The target is a carrier domain-containing protein from an unclassified Paenibacillus.

Target sequence: MTRDYIYEAIVQMITGHMNLPIAPETIAEELPLGDAGLALDSIQIIELAARIESQLGVKLSDSELLDIGGYTLGELLDTLQRRSEAV

Starting binder sequence: MSFIESLRSSKGLFSALRLLRRLFRSGLSDEEKEREAREILREYKVPEKIIEGFVKRLPSYSDFILEALQERGERLLEIVEQ

Here is the predicted structure of the unmutated complex.
């Protein structure tokens, strides 16, 4: 999977499926997933992880979920890209 | 608020998910599901801020998402509380 494909899928999950009131054009890789950026809480991060598994075929471990809360979107993309290549 | 602090604040919600999934599968209207979900979450002592956020997203959830919230939420809480 290309990084661009993963990025567009995540943006669609966040703005479409998860109904976050964020304009897609304001989303960028440097934004934190948490309070300083996208403001995802733990419930939404678990939801995002479930959608990632369902749509992209990448299952994030519990350890990875605990780390993701402190990530930027770019760090999440790096992780997903690595995991998609290892599968 | 950190991911771990958010997780701990959601403990009551994860405990209520068995009942919430039963409610989700019911034939009730979205409005009735919202009302019943609020009552369940209040009984489980979930902070009101968390209740409001969850209930607003409830119509967009699937059973797969609710199952993941139940399984992963309970497991992550066990990890951080050990």
């Amino acid at each position: 999977m290309t990084r661009d494909y993963i990025y567009e899928a995540i943006v669609q999950m966040i703005t479409g499926h998860m109904n976050l009131p964020i304009a897609p054009e304001t989303i960028a890789e440097e934004l934190p997933l948490g309070d300083a950026g996208l403001a995802l809480d733990s419930i939404q991060i678990i939801e995002l992880a479930a959608r990632i598994e369902s749509q992209l075929g990448v299952k994030l471990s519990d350890s990875e979920l605990l780390d993701i809360g402190g990530y930027t979107l770019g760090e999440l993309l790096d992780t997903l890209q690595r995991r998609s290549e290892a599968v | 608020m950190s991911f771990i602090e958010s997780l701990r604040s959601s403990k009551g919600l994860f405990s209520a998910l068995r009942l919430l999934r039963r409610l989700f599968r019911s034939g009730l209207s979205d409005e009735e599901k919202e009302r019943e979900a609020r009552e369940i979450l209040r009984e489980y002592k979930v902070p009101e801020k968390i209740i409001e956020g969850f209930v607003k997203r409830l119509p967009s959830y699937s059973d797969f998402i609710l199952e993941a919230l139940q399984e992963r939420g309970e497991r992550l809480l066990e990890i951080v509380e050990q």

Every structure and binding outcome here is a computed prediction, with no experimental measurement behind it.

Q: In the first trial, is the S6H, S60R variant predicted to bind better or worse than the starting binder?

A: Better; predicted binding improves. In the binder's first helix, H6 still hydrogen-bonds to target S42, and its larger ring also covers D41 and I43. R60, in helix 3, reaches target N19, whereas serine made little contact. Wider coverage may explain the gain, though neither mutation is tested alone. This becomes the template, the best design so far and the basis for the next trial.

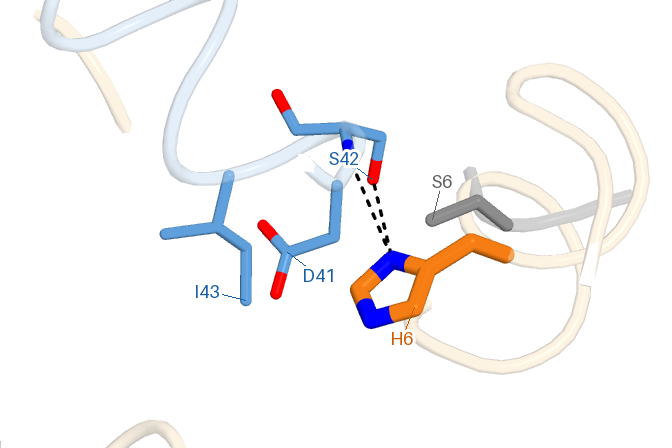
S6H beside target D41, S42 and I43, with the old side chain gray, the new one orange and target residues blue. Only one of the repeated predictions is pictured each time, with dashes for its possible hydrogen bonds; the description keeps to bonds found in a majority of the models.

Q: Would F54Q, R75K and L76V be worth keeping?

A: No, predicted binding declines sharply, and the template stands. The variant has no reliable docked position. In the template, F54 touches target I43, while in helix 4 R75 pairs with target D62 and L76 nestles among I46, D62, L65 and L66. Polar glutamine and short valine plausibly cover these hydrophobic residues poorly.

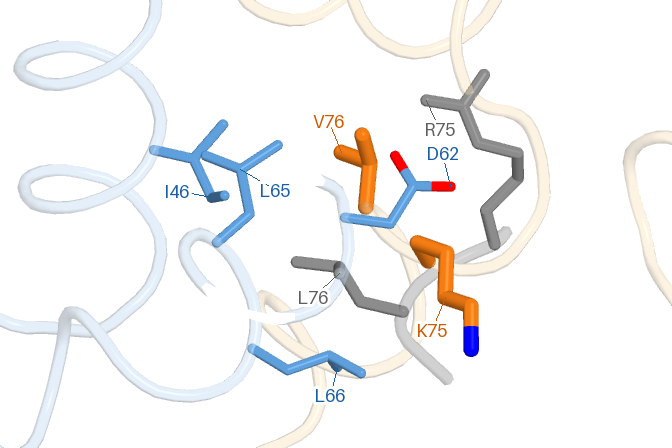
L76V and R75K with target I46, D62, L65 and L66.

Q: What happens to predicted binding with L13M and F14I?

A: It decreases greatly, so neither is kept. Both helix 1 positions still touch target I43, but I14 loses the phenyl ring's reach to I46. Binder H6 also slips off target I43 and rearranges its hydrogen bonds. Thinner hydrophobic coverage is a likely cause.

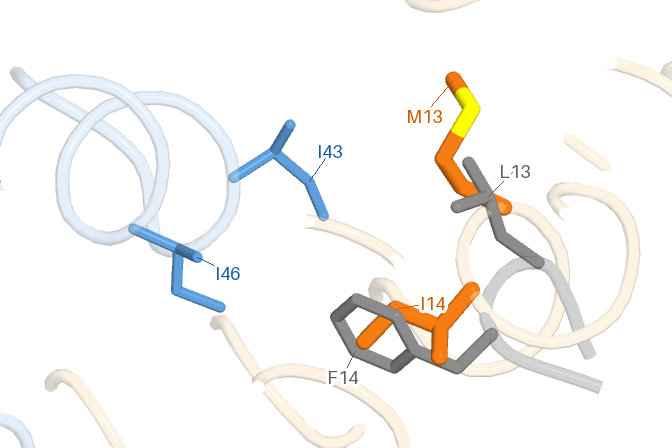
F14I and L13M with target I43 and I46.

Q: Are S2K, H6L and R72Q together positive, negative or null for predicted affinity?

A: Strongly negative, most likely, and they are dropped. Position 2 contributes little either way. L6 stays against target D41 and S42, but its side chain cannot hydrogen-bond. In helix 4, neutral Q72 gives up arginine's salt bridge to target D62 and hydrogen bonds to the L60 and S61 backbone. Either polar loss could matter.

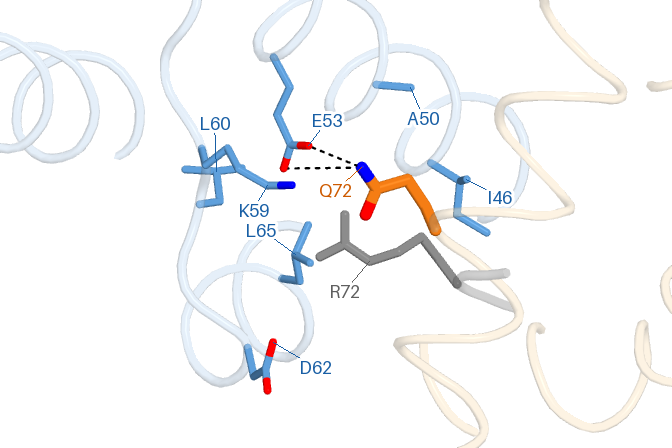
R72Q with target I46, A50, E53, K59, L60, D62 and L65.

Q: Should the F54V, I79V variant bind better or worse than the template, by prediction?

A: Worse; predicted binding drops, and the template stays. V54 no longer reaches target I43, and V79, late in helix 4, keeps target L66 but loses D62. Binder R57 also loses its salt bridge to target D41. Both valines may be too short.

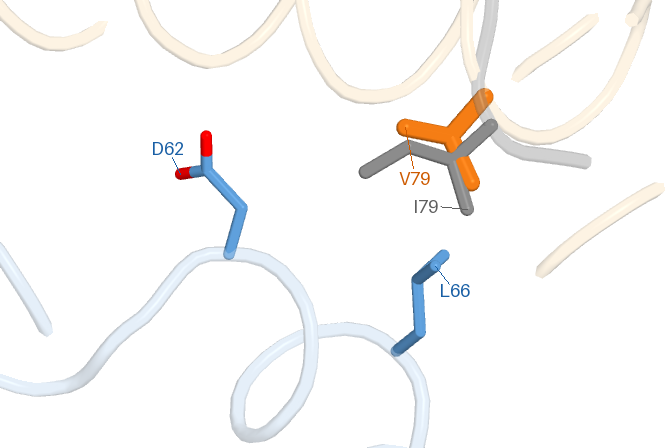
I79V with target D62 and L66.

Q: If H6S, R60S and I79K were adopted, would they be worth keeping?

A: No, modelled binding declines. Restoring the serines gives up H6's coverage of target D41 and I43 and R60's touch on N19, although both serines form hydrogen bonds. K79 leaves the hydrophobic target L66 and makes no salt bridge with nearby D62. Lost packing seems to outweigh the polar gains, and the template is retained.

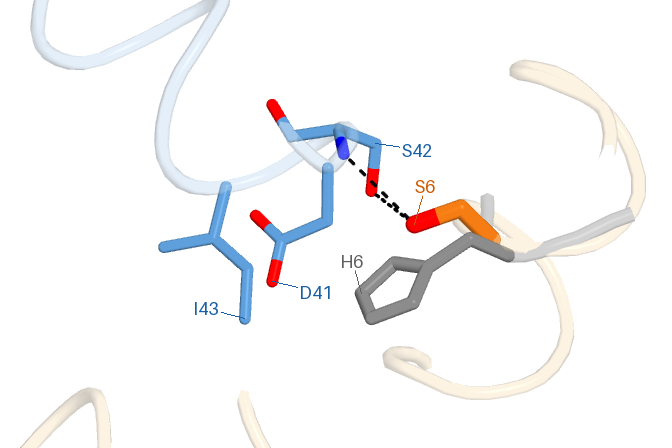
H6S with target D41, S42 and I43.

Q: Suppose A68Q and R72W are introduced. What happens to predicted binding?

A: It stays about level, and so the template is kept. In helix 4, Q68 settles against target A50. W72 loses the salt bridge and backbone hydrogen bonds, but hydrogen-bonds to target D62 and spreads across I46, A49, A50 and L65. Extra packing may compensate for the missing charge.

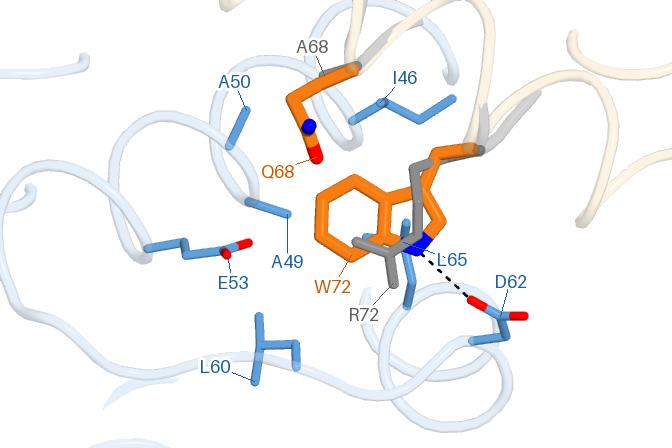
R72W and A68Q with target I46, A49, A50, E53, L60, D62 and L65.

Q: How do S62P and I65V rate for predicted affinity: positive, negative or null?

A: Positive, most likely, and both enter the template. In the loop before helix 4, P62 rests on target R51, where serine had no lasting contact. The smaller V65 keeps target E47 but releases R51, which binder F64 now touches. Proline may also stiffen the loop, though the two mutations' effects cannot be separated.

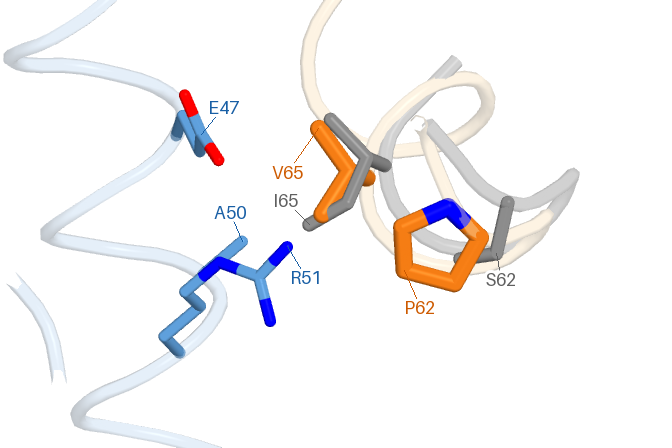
I65V and S62P with target E47, A50 and R51.

Q: Is the H6R, Y61F, L69I variant expected to bind better or worse than the template?

A: Far worse; predicted binding drops, and the variant is set aside. R6 forms a salt bridge with target D35 but abandons S42 and I43. F61, in the loop, still touches target E47, while I69, in helix 4, keeps target I43 and loses I46. The new salt bridge apparently fails to offset the losses.

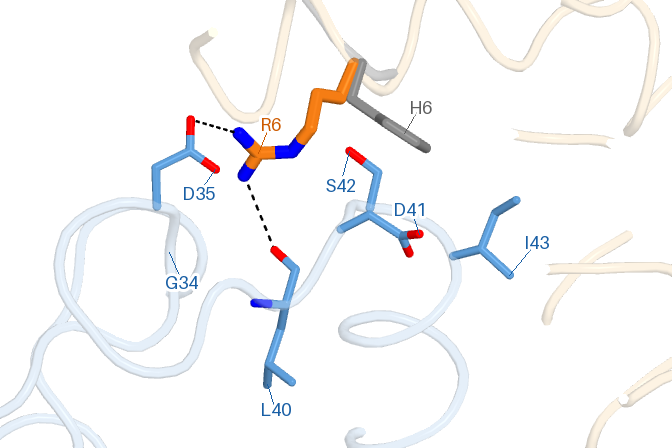
H6R with target G34, D35, L40, D41, S42 and I43.

Q: Would A68E and L76Y earn a place in the template?

A: No, predicted binding falls steeply. E68 pairs with target K59 but brings its negative charge close to target E53. Y76 touches the same residues as leucine, yet binder R72 loses its hydrogen bond to target S61 and binder I79 leaves target D62. Repulsion, crowding or both could be responsible.

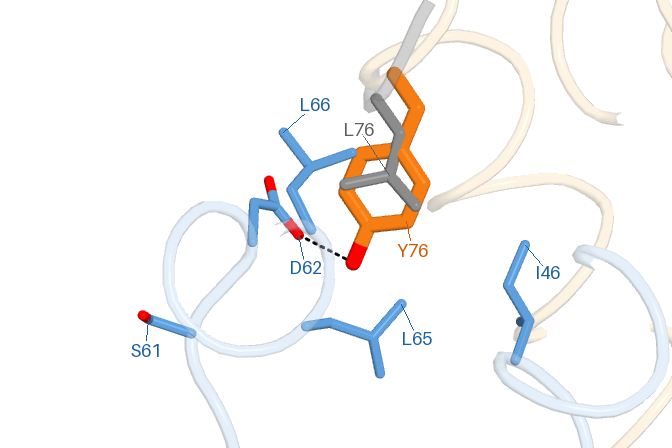
L76Y with target I46, S61, D62, L65 and L66.

Q: What becomes of predicted binding with H6V, V65H and L76Y?

A: It decreases greatly, leaving the template unchanged. No dependable placement emerges, so new contacts cannot be read. Valine lacks H6's polar ring for target S42, H65 enlarges a small side chain beside target E47, and Y76 adds bulk near target L65 and L66. Any of these might contribute.

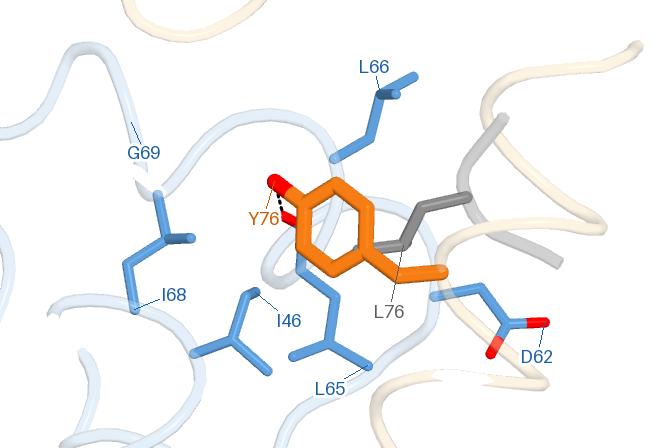
L76Y with target I46, D62, L65, L66, I68 and G69.

Q: Is the combination of M1Y, F64M and R72V expected to be positive, negative or null for affinity?

A: Strongly negative, most likely, so it is discarded. Y1 loses the N-terminal backbone hydrogen bond to target D35, and M64 loses the ring's packing on target A50, R51 and S54. Short, nonpolar V72 touches target I46 and A50 but none of arginine's polar partners. The binder shifts position, plausibly because several anchors go at once.

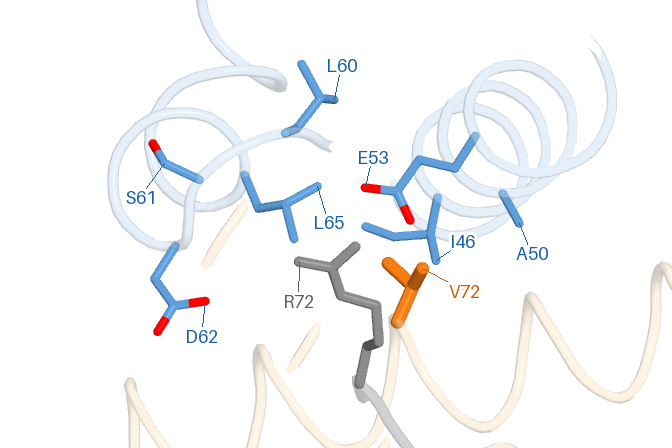
R72V with target I46, A50, E53, L60, S61, D62 and L65.

Q: Does the R57S, G73R, L76W variant bind better or worse than the template in the model?

A: Far worse; modelled binding drops, with no trustworthy docking, and the template holds. Serine cannot replace R57's salt bridge from helix 3 to target D41. R73 puts a long side chain where glycine just grazed target I46, and W76 is much larger than leucine, so helix 4 may no longer fit.

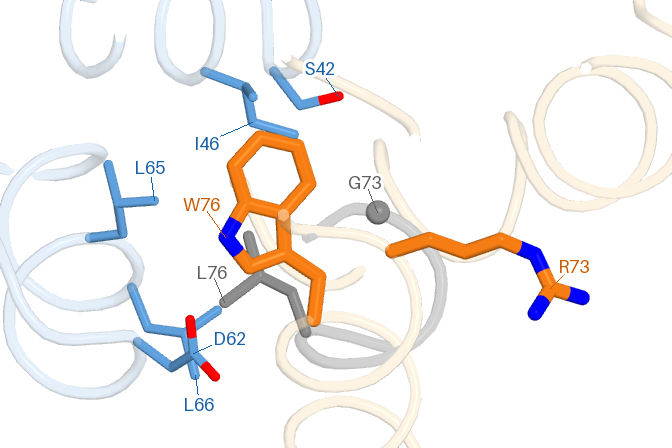
L76W and G73R, laid onto the earlier design's pose, with target S42, I46, D62, L65 and L66.

Q: If L17M, F24A and L69I were adopted, would they be worth keeping?

A: Yes, predicted binding improves, and all three join the template. Positions 17 and 24, in helix 1, make no lasting target contact before or after, and I69 keeps target I43 while losing I46. The contacts do not explain the gain. L69I also appeared in the unsuccessful ninth trial, a reminder that a group's result does not judge each member.

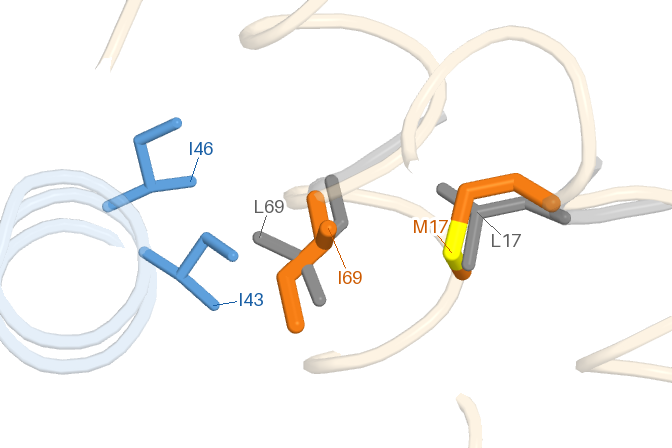
L69I and L17M with target I43 and I46.

Q: With F54L, R57N and F64E, what happens to predicted binding?

A: It decreases sharply, and none is kept. L54 still touches target I43. N57 trades the salt bridge to target D41 and packing on Q44 for a hydrogen bond to the M18 backbone. Charged E64 loses the ring's contacts with target A50, R51 and S54. The losses at 57 and 64 are the likelier causes.

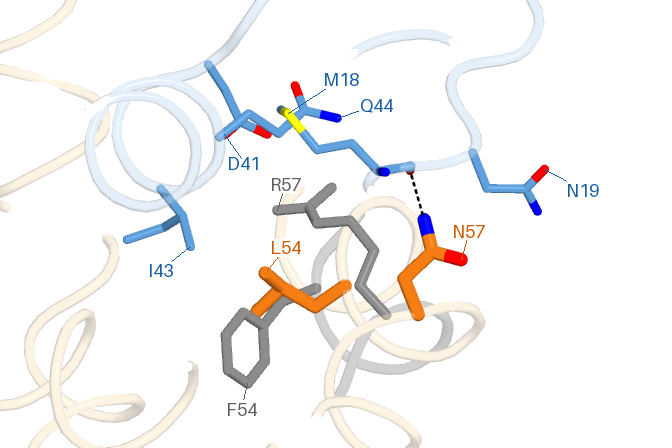
R57N and F54L with target M18, N19, D41, I43 and Q44.

Q: Do R72Y and L76I rate as positive, negative or null for predicted affinity?

A: Negative, most likely, so the template remains. By now R72 forms salt bridges with target E53 as well as D62. Y72 replaces these with a hydrogen bond to E53 and packing across target I46, A49, A50 and L65. I76, branched nearer the backbone than leucine, loses target D62 and L66. The ring's extra coverage seems insufficient to repay these losses.

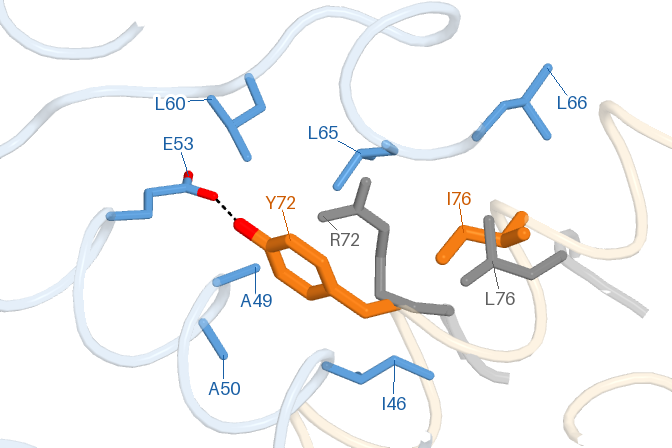
R72Y and L76I with target I46, A49, A50, E53, L60, L65 and L66.

Q: Is the L7H, V65F, R72K variant predicted to bind better or worse than the template?

A: Far worse; predicted binding drops, and it is not carried forward. H7 adds a hydrogen bond to target S42, and F65 adds target A50 to valine's current contacts, E47 and R51. K72 keeps the salt bridge to target E53 but loses D62, L65 and the backbone hydrogen bonds. Binder F14 also leaves target I46. Positive charge alone may not replace arginine's branched tip.

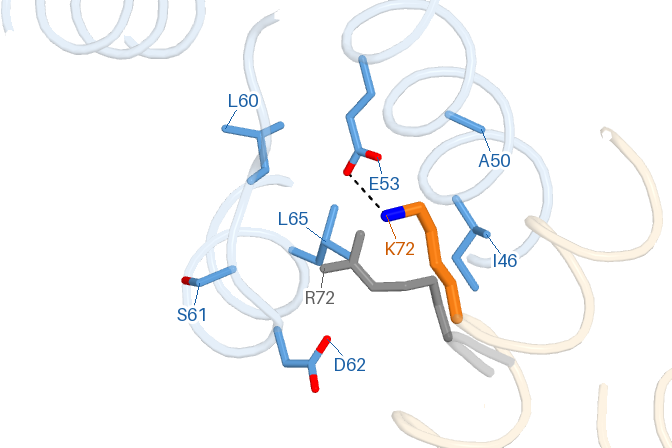
R72K with target I46, A50, E53, L60, S61, D62 and L65.

Q: Would Y61F and G73D be worth keeping?

A: No, predicted binding declines greatly, and the template is unchanged. F61 still rests on target E47, without tyrosine's hydroxyl. D73 makes no lasting contact but puts a charge near hydrophobic target I46, which binder F14 no longer touches. That charge is a plausible culprit, though both variants containing Y61F fare badly.

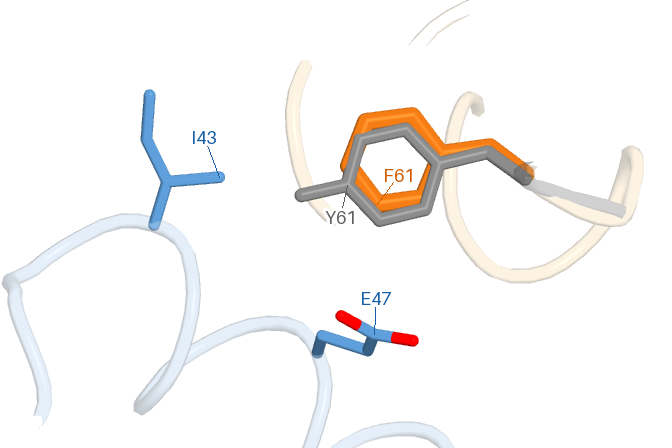
Y61F with target I43 and E47.

The best design comes from trial 14 and carries S6H, L17M, F24A, S60R, S62P, I65V and L69I. It is predicted to bind far better than the start, with a confidently modelled interface.

Final binder sequence: MSFIEHLRSSKGLFSAMRLLRRLARSGLSDEEKEREAREILREYKVPEKIIEGFVKRLPRYPDFVLEAIQERGERLLEIVEQ

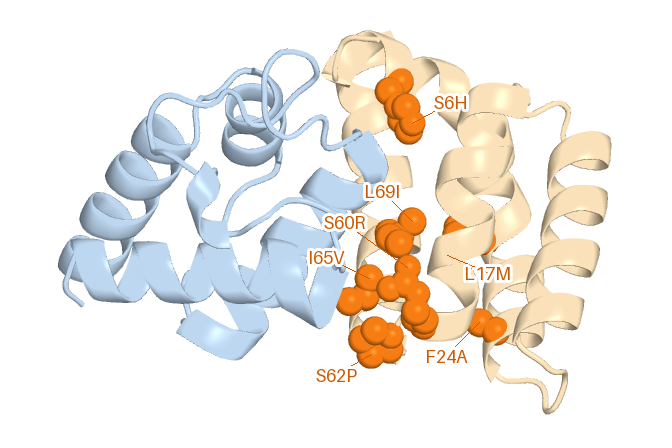
The final complex, with the target pale blue, the binder pale orange and side chains that differ from the start as orange spheres.

The predictions favor hydrophobic coverage of target I43, I46, L65 and L66, supplied by binder F3, L13, F14, F54, I69, L76, I79 and V80. Leucine appears to suit position 76, since every variant with a smaller, differently branched or aromatic replacement fares worse. Along target E47 to S54, the favored arrangement is binder Y61 and P62 in the loop, followed by aromatic F64 and small V65.

Around this core, the predictions favor histidine at binder position 6, packing and hydrogen-bonding at target S42, and arginines facing the target's acids: R57 at D41, R75 at D62, and R72 between E53 and D62, where it also bonds to the backbone. Tryptophan at 72, alongside A68Q, only breaks even.

They disfavor shortening the hydrophobic anchors, placing acids at binder positions 64, 68 or 73, and adding bulk at 65, 73 or 76. Because every trial combines mutations, these preferences are inferences from groups of changes.